# Side chains for a greasy, charged helical face: a nanobody against SS18

How does a binder hold a surface that is greasy in one spot and charged in the next? The site here was a helical face where methionine, isoleucine, leucine and tyrosine lay among lysine, glutamate, histidine and arginine. Greasy side chains on the binder could bury the first group, but each charge nearby needed a partner, or at least no clash.

The target was the SS18 N-terminal domain-containing protein from Percomorphaceae, a large group of fishes. SS18 proteins are best known as subunits of BAF chromatin-remodeling complexes. The binder was a nanobody, a single antibody domain that makes contact mainly through three loops, CDR1, CDR2 and CDR3. Both chains were numbered straight through from the first residue shown.

Every structure and every effect on binding described here came from a structure prediction model scoring the interface, not from an experiment.

Target sequence: MSVAFPSARPRTKGEVTPQSIQKMLDENHHLIQCIMDYQSKGKTAECTQYQQILHRNLVYLATIADSNQNMQSPPSHPSPTHTS

Starting nanobody, the first parent sequence: QVQLQESGGGLVQAGGSLRLSCAASGRTFSTQAMGWFRQAPGKEREFVAAILFVLDTTKYVDSVKGRFTISRDNSKNTVYLEMNSLKPEDTAVYYCGAGLIATIRLDRRDLYDYWGQGTQVTVSS

Structure prediction before any mutation:
């Protein structure tokens, strides 16, 4: 049995799944289409609002990527359970 | 991980008011939106209202516009639903949802990643 940790510290075990990332990417794609449509219609204020929404999603994705890098090449990573 | 706790449900007479609260805890992932859905007996869970935290954009289903107001507490990750002029048709279990995706499509149930257990609202005539 490994050490009993009283520490509730490790939150690095993210709940991010391939499905949740795919939904986020699909939503970003939709936002980009909306932005392009508003740009073509000259609706600058709506375009700016949607860009702010898209930016928030991109910040979140970058946070996920940084967390994975900070957990970084964990040697235990590779193996076993990624059968689809 | 995000956990959601609803409160404020209950029994009220038609025309009355209730205020629902949904407190989010856990900060592993940034929450971008929170919303309310409801499920009446024999019906599918339907969208009621939601707020996107960037820009504080709100959306309502047409049947509650003018009667319900969604708001949030900036410091506590708590979202409120003020329900006024309640009708028997509003009787349902109200569920709070939280999504990690910023979106204008706030009424899409599949974009909410975490759910509370629900709070019963009963409006008697």
């Amino acid at each position: 049995m490994s050490v009993a940790f009283p520490s509730a510290r490790p939150r690095t075990k993210g709940e991010v799944t391939p499905q949740s990332i795919q939904k986020m990417l699909d939503e970003n794609h939709h936002l980009i289409q909306c932005i392009m449509d508003y740009q073509s219609k000259g609706k600058t204020a709506e375009c700016t609002q949607y860009q702010q929404i898209l930016h928030r999603n991109l910040v979140y994705l970058a946070t996920i990527a940084d967390s994975n890098q900070n957990m970084q090449s964990p040697p235990s990573h590779p193996s076993p359970t990624h059968t689809s | 991980q995000v956990q959601l706790q609803e409160s404020g449900g209950g029994l009220v007479q038609a025309g009355g008011s209730l205020r629902l609260s949904c407190a989010a805890s856990g900060r592993t992932f940034s929450t971008q939106a929170m919303g309310w859905f409801r499920q009446a007996p024999g019906k599918e869970r339907e969208f009621v209202a939601a707020i996107l935290f960037v820009l504080d954009t709100t959306k309502y289903v047409d049947s509650v516009k003018g009667r319900f107001t969604i708001s949030r507490d900036n410091s506590k990750n708590t979202v409120y639903l003020e329900m006024n002029s309640l009708k028997p048709e509003d009787t349902a279990v109200y569920y709070c949802g939280a999504g990690l995706i910023a979106t204008i499509r706030l009424d899409r149930r599949d974009l909410y990643d975490y759910w509370g257990q629900g709070t019963q609202v009963t409006v008697s005539s």

Each mutant was built on the parent sequence of the moment, and a mutation was carried forward only if it was predicted to improve on that parent.

## A102Y

The first mutant, A102Y, was predicted to destabilize the complex. Ala102 sat in CDR3, where it lay against the target's Arg56 and its backbone hydrogen-bonded to the target's Asn57. The model could not place Tyr102 with confidence. Tyrosine is far bulkier than alanine, so crowding was the likely problem. The parent sequence stayed as it was.

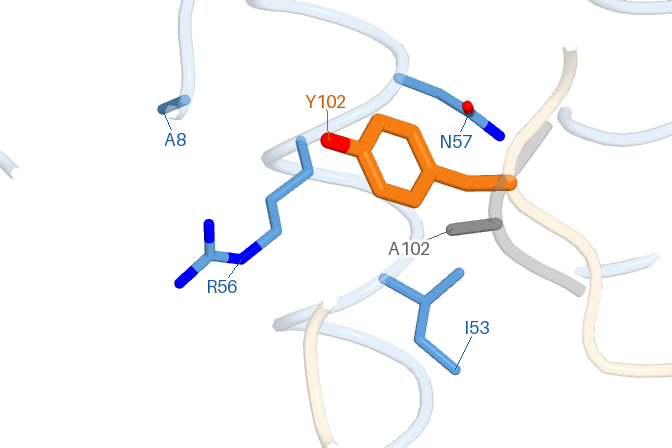
A102Y, with the old side chain in gray, the new one in orange and target residues, including Arg56 and Asn57, in blue. In every panel, a dashed line is a polar contact in that particular model; the text follows the consensus of the predictions, so the two can differ.

## R105F

R105F brought a predicted loss. In the parent sequence, Arg105 of CDR3 formed a salt bridge with the target's Glu27 and rested on the target's His30. Phe105 had no reliable placement. Phenylalanine carries no charge, so it could not have answered Glu27, which probably accounts for the loss. Arginine was kept.

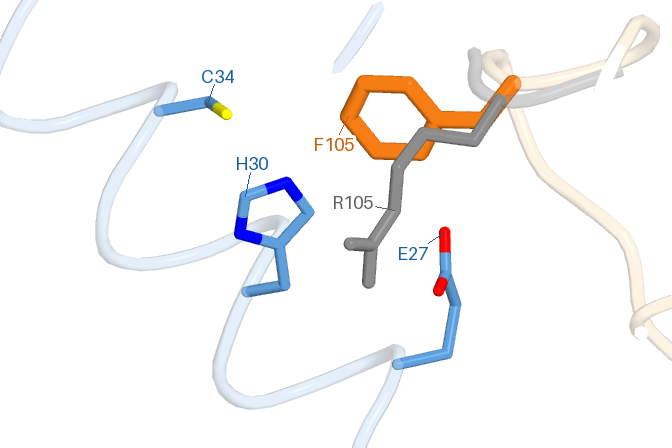
R105F, shown with the target's Glu27, His30 and Cys34.

## T103S

The T103S mutation was predicted to be harmless, with no real change in either direction. Thr103, also in CDR3, hydrogen-bonded to the target's Glu27 and packed against it. Ser103 did both as well. Serine keeps the hydroxyl and gives up only a methyl group, which plausibly explains the tie. With no gain to bank, threonine stayed.

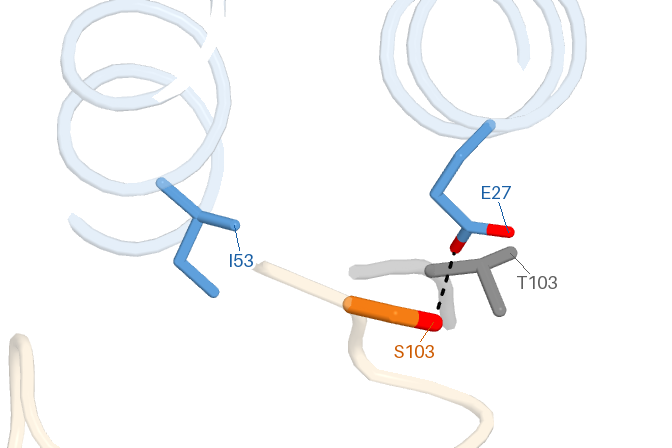
T103S, shown with the target's Glu27 and Ile53.

## T103Y

At the same position, T103Y was predicted to be harmful. The parent's Thr103 still had its hydrogen bond and packing with the target's Glu27, while the pose of Tyr103 was uncertain. Tyrosine has a hydroxyl too, so polarity alone was unlikely to be the issue; its large ring probably was. The parent sequence did not change.

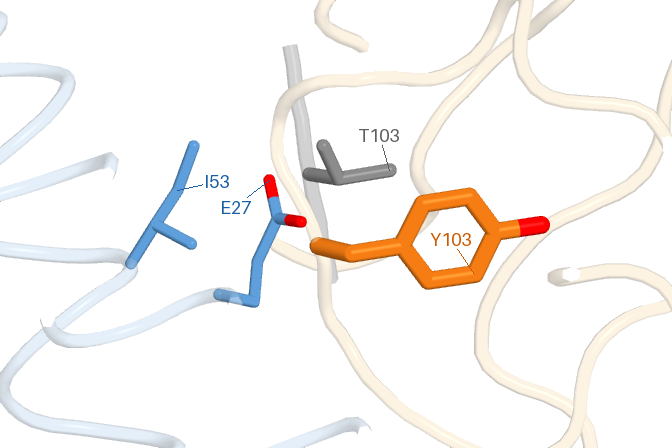
T103Y, shown with the target's Glu27 and Ile53.

## L100V

L100V was predicted to stabilize the complex, and it was carried forward. Residue 100 lay in CDR3, at the edge of the contact. Leu100 had only grazed the target's Tyr60; Val100 made similarly light contact with the target's Met24, Asn57 and Tyr60. Valine is smaller but just as nonpolar, and may have suited the spot better. Such faint contacts did not fully explain the gain.

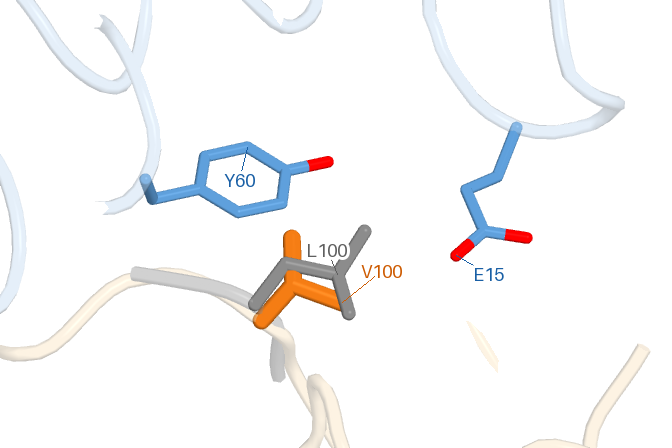
L100V, shown with the target's Glu15 and Tyr60.

## I101G

Next came I101G, and with it a large predicted loss. Ile101 of CDR3 packed against the target's Lys23, Met24 and Glu27. Gly101 could not be modelled with confidence. Glycine has no side chain beyond a hydrogen, so it had nothing with which to fill that space, the likeliest reason for the drop. The parent sequence, now with Val100, kept its isoleucine.

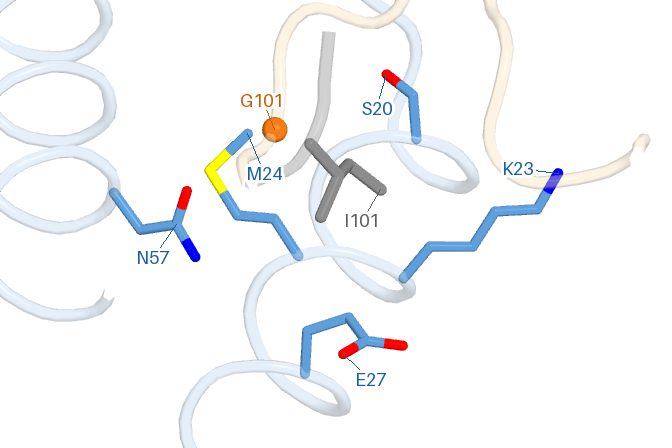
I101G, shown with the target's Ser20, Lys23, Met24, Glu27 and Asn57.

## Q32L

In CDR1, the Q32L mutation was predicted to be very harmful. Gln32 hydrogen-bonded to the target's Arg56 and packed on it. No trustworthy position emerged for Leu32. Leucine is close to glutamine in size but cannot hydrogen-bond through its side chain, so the lost polarity was the probable cause. Glutamine remained in the parent sequence.

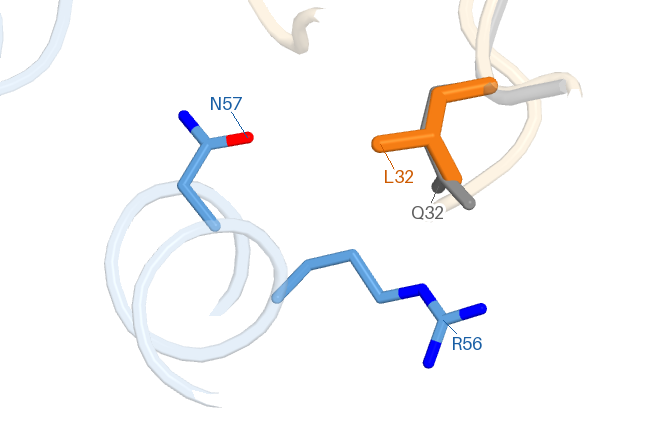
Q32L, laid onto the parent's pose, with the target's Arg56 and Asn57.

## L111T

L111T was predicted to destabilize the complex strongly. Leu111, late in CDR3, packed on the target's Lys23, and Thr111 only brushed it. Elsewhere the mutant picked up contacts: the binder's Val54 met the target's Gln52, and the binder's Asp113 formed a salt bridge with Lys23. These did not rescue it. Threonine is more polar than leucine, which may have been the trouble, and leucine was retained.

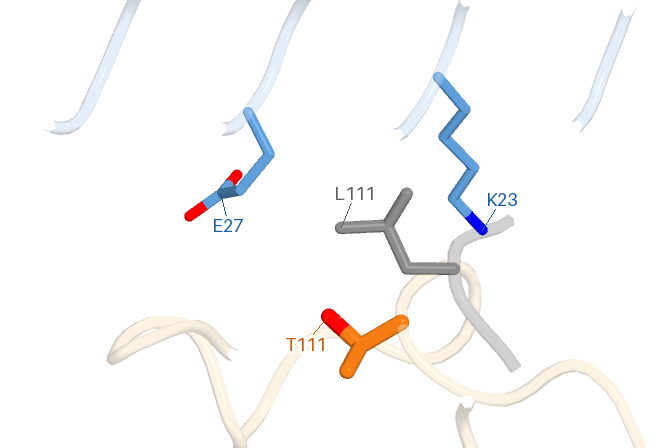
L111T, shown with the target's Lys23 and Glu27.

## I104Y

For I104Y, the model returned a large predicted loss. Ile104 in CDR3 packed on the target's Tyr50. One might have hoped for two aromatic rings side by side, but the placement of Tyr104 was unclear. Tyrosine is considerably larger than isoleucine, and the space was probably too tight for it. The parent sequence went on unaltered.

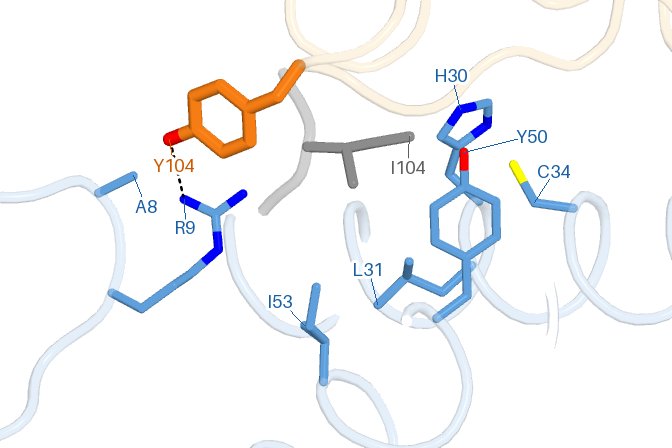
I104Y, shown with target residues including His30, Leu31, Tyr50 and Ile53.

## I101L

The I101L mutant was predicted to bind less well, a plain loss though not as steep as that of I101G. Ile101 touched the target's Lys23, Met24 and Glu27; Leu101 kept Met24 and Glu27 but not Lys23. The two side chains match in size and greasiness and differ in where they branch, so shape was the likely distinction. Isoleucine stayed.

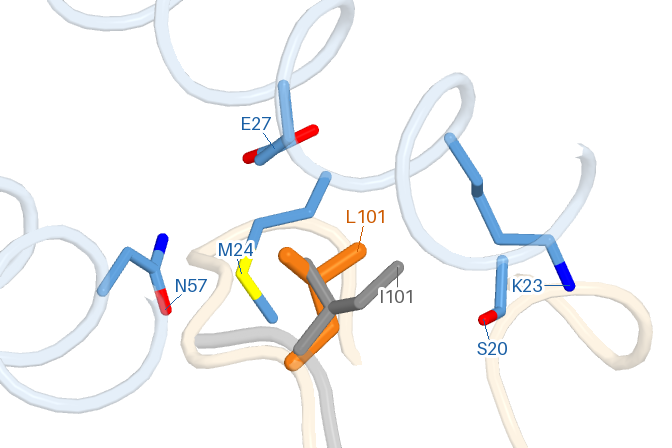
I101L, shown with the target's Ser20, Lys23, Met24, Glu27 and Asn57.

## I104W

I104W was predicted to be severely harmful. The parent's Ile104 rested on the target's Tyr50, whereas Trp104 could not be positioned with any certainty. Tryptophan has the largest side chain of all, and as with tyrosine here, bulk was the simplest explanation. The parent sequence held on to isoleucine.

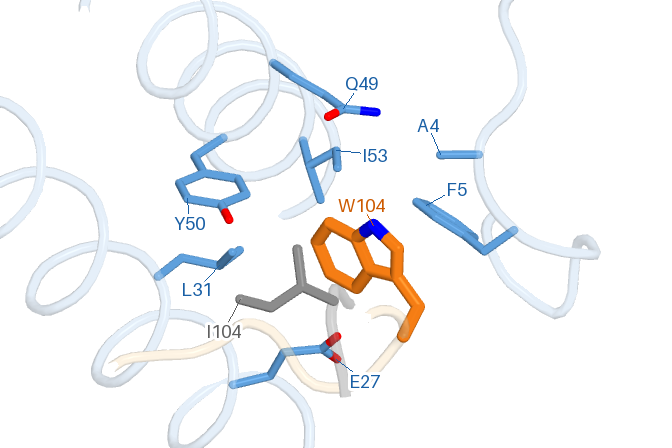
I104W, shown with target residues including Phe5, Leu31, Tyr50 and Ile53.

## R105K

With R105K there was essentially no predicted change. Arg105 paired with the target's Glu27 and packed on His30, and Lys105 preserved both interactions. Away from the mutation, the binder's Gln32 and Ala102 stopped packing on the target's Arg56, apparently at little cost. Lysine has the same positive charge as arginine, which likely let it stand in. Without a gain, arginine was kept.

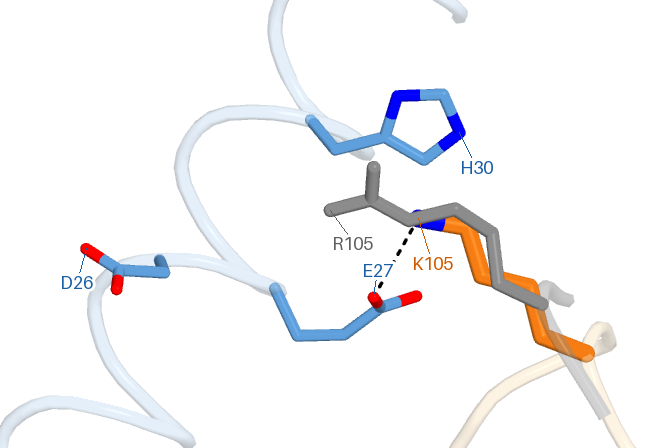
R105K, shown with the target's Asp26, Glu27 and His30.

## Q32R

Back in CDR1, Q32R was predicted to cost the complex heavily. Gln32 had hydrogen-bonded to and packed on the target's Arg56; Arg32 held no lasting contact with the target. Two positive charges repel, so arginine facing arginine was a poor match, or so the chemistry suggests. The parent sequence kept glutamine.

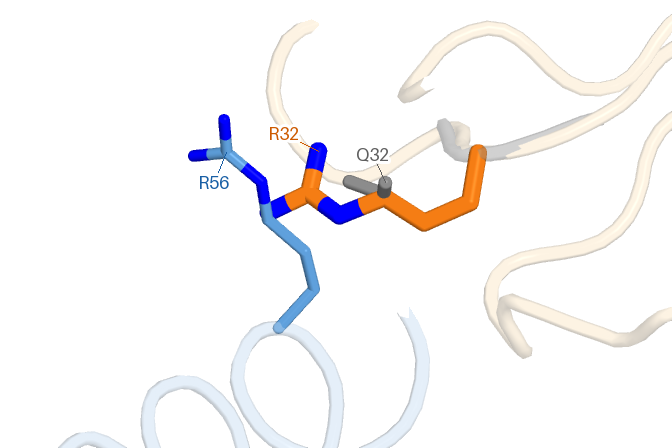
Q32R, shown with the target's Arg56.

## L52F

L52F, in CDR2, led to a large predicted loss. Leu52 packed against the target's Ile53, a simple greasy contact. Phe52 is greasy as well, yet the model gave it no dependable pose. Since both residues are nonpolar, the bigger, flat ring was the more likely culprit. Leucine stayed in the parent sequence.

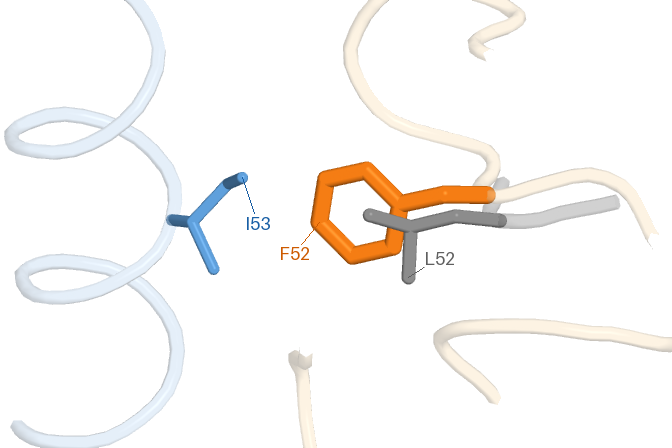
L52F, shown with the target's Ile53.

## L111I

The L111I mutation was predicted to be greatly helpful, and it joined L100V in the parent sequence. The contacts did not explain why. Leu111 had packed on the target's Lys23, but Ile111 kept no steady hold on the target, and the binder's Gln32 lost its hydrogen bond to Arg56. Isoleucine is as nonpolar as leucine, unlike the threonine tried here before, but that accounts for tolerance better than for a large gain.

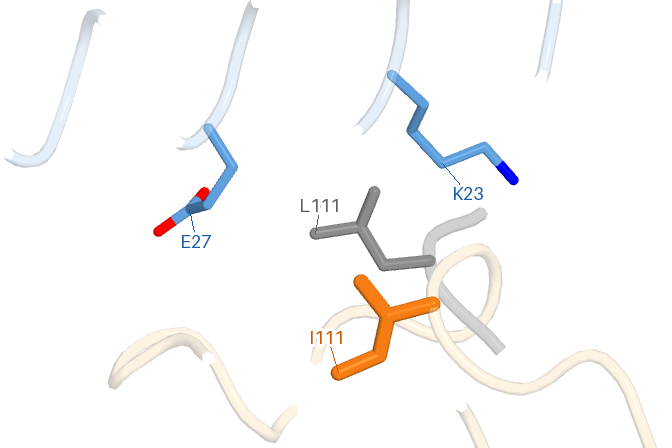
L111I, shown with the target's Lys23 and Glu27.

## A102S

A102S was predicted to be harmless, neither better nor worse to any real degree. Ala102 still had its backbone hydrogen bond to the target's Asn57, and Ser102 kept it. The serine side chain also hydrogen-bonded to the backbone of the target's Ile53 and packed on that residue. Serine is small enough to fit where alanine did, but the extra contacts bought no predicted advantage. Alanine remained.

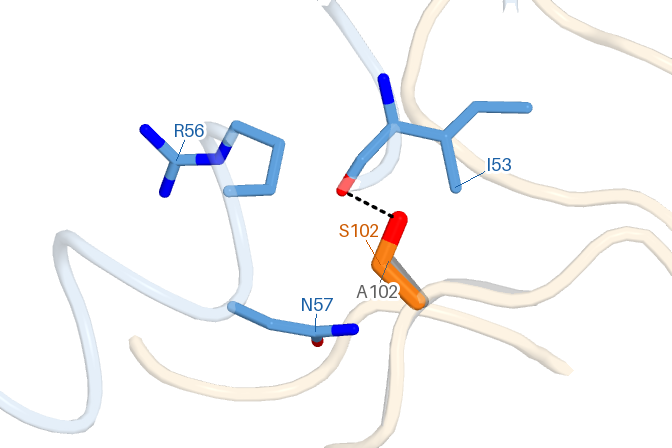
A102S, shown with the target's Ile53, Arg56 and Asn57.

## I104P

I104P was predicted to stabilize the complex, and the parent sequence took it on. Ile104 had packed on the target's Tyr50; Pro104 packed on both Tyr50 and Ile53. Proline is compact and nonpolar, so it could plausibly serve this greasy patch without the bulk of tyrosine or tryptophan.

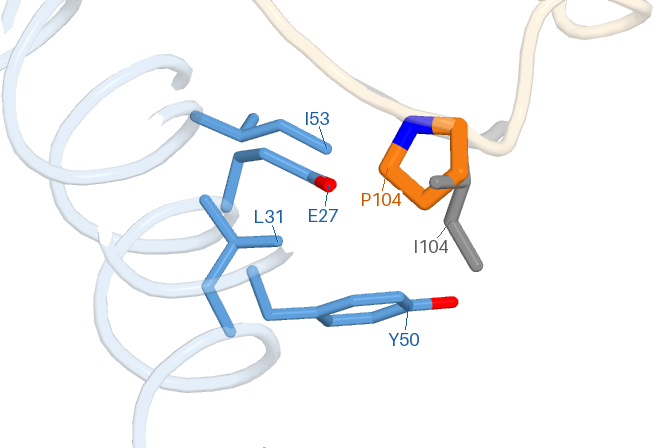
I104P, shown with the target's Glu27, Leu31, Tyr50 and Ile53.

## R105P

One position along, R105P was predicted to be very harmful. Arg105 made its salt bridge with the target's Glu27 and packed on His30, and Pro105 had no confident placement. Proline has no charge to offer Glu27, the same shortfall as phenylalanine, and that probably mattered most. Arginine stayed beside the new Pro104.

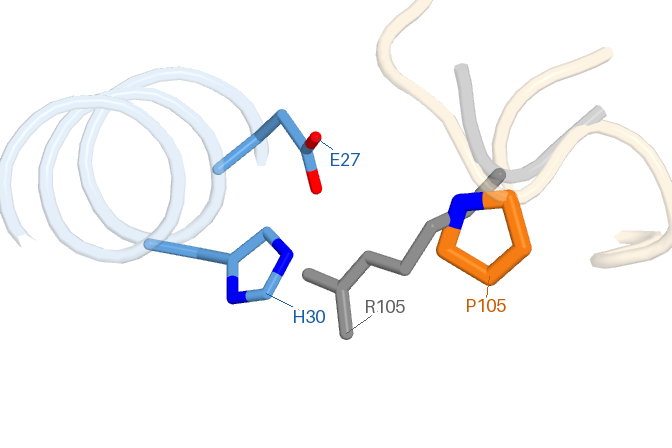
R105P, laid onto the parent's pose, with the target's Glu27 and His30.

## I101P

I101P also produced a large predicted loss. Ile101 was still packed on the target's Lys23, Met24 and Glu27, while the position of Pro101 could not be settled. Proline is nonpolar but smaller than isoleucine, and its ring restricts the backbone; either could have hurt. The parent sequence was left as it stood.

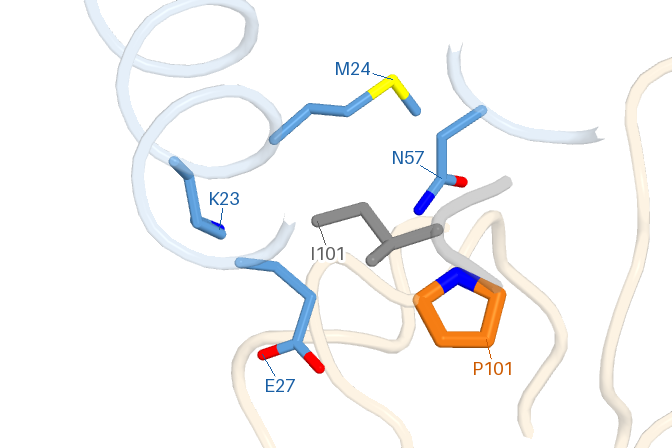
I101P, laid onto the parent's pose, with the target's Lys23, Met24, Glu27 and Asn57.

## The best design

The best design was therefore the starting nanobody with L100V, L111I and I104P, and it carried a large predicted gain over the start.

Final nanobody sequence: QVQLQESGGGLVQAGGSLRLSCAASGRTFSTQAMGWFRQAPGKEREFVAAILFVLDTTKYVDSVKGRFTISRDNSKNTVYLEMNSLKPEDTAVYYCGAGVIATPRLDRRDIYDYWGQGTQVTVSS

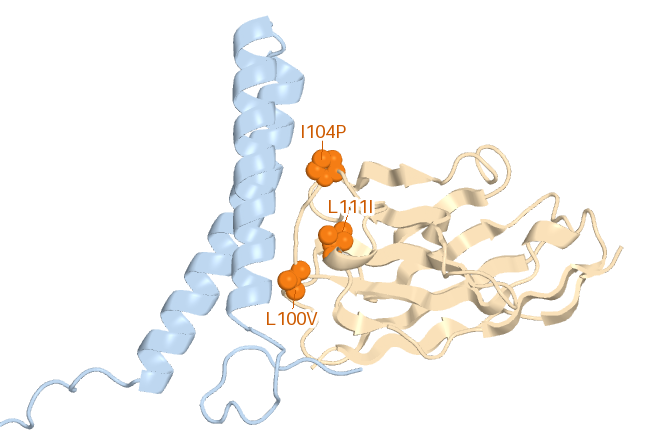
The whole final complex, with the target in pale blue, the binder in pale orange and the side chains that differ from the start as orange spheres.

## What this target wanted from a binder

The predictions favored a CDR3 that alternated greasy and polar contacts. Position 101 wanted isoleucine itself, set against the target's Lys23, Met24 and Glu27; glycine, leucine and proline all lost ground. Position 104 wanted something nonpolar and compact against Tyr50 and Ile53, with proline ahead of isoleucine and large aromatics best avoided.

The target's Glu27 called for a positive charge at position 105, from arginine or lysine, and a small hydroxyl residue at 103, threonine or serine. Position 102 needed to stay small, as alanine or serine, with its backbone bonded to Asn57.

In CDR2, leucine at 52 suited the target's Ile53 better than phenylalanine. In CDR1, glutamine at 32 was favored over leucine and arginine near the target's Arg56, although both were tested before L111I, and glutamine had no listed contact in the final model.

Valine at 100 and isoleucine at 111 were each predicted to help, for reasons the contacts left partly or wholly open. The broad advice was to match Glu27 with positive charge, keep added positive charge away from Arg56, and be wary of bulky rings in tight places.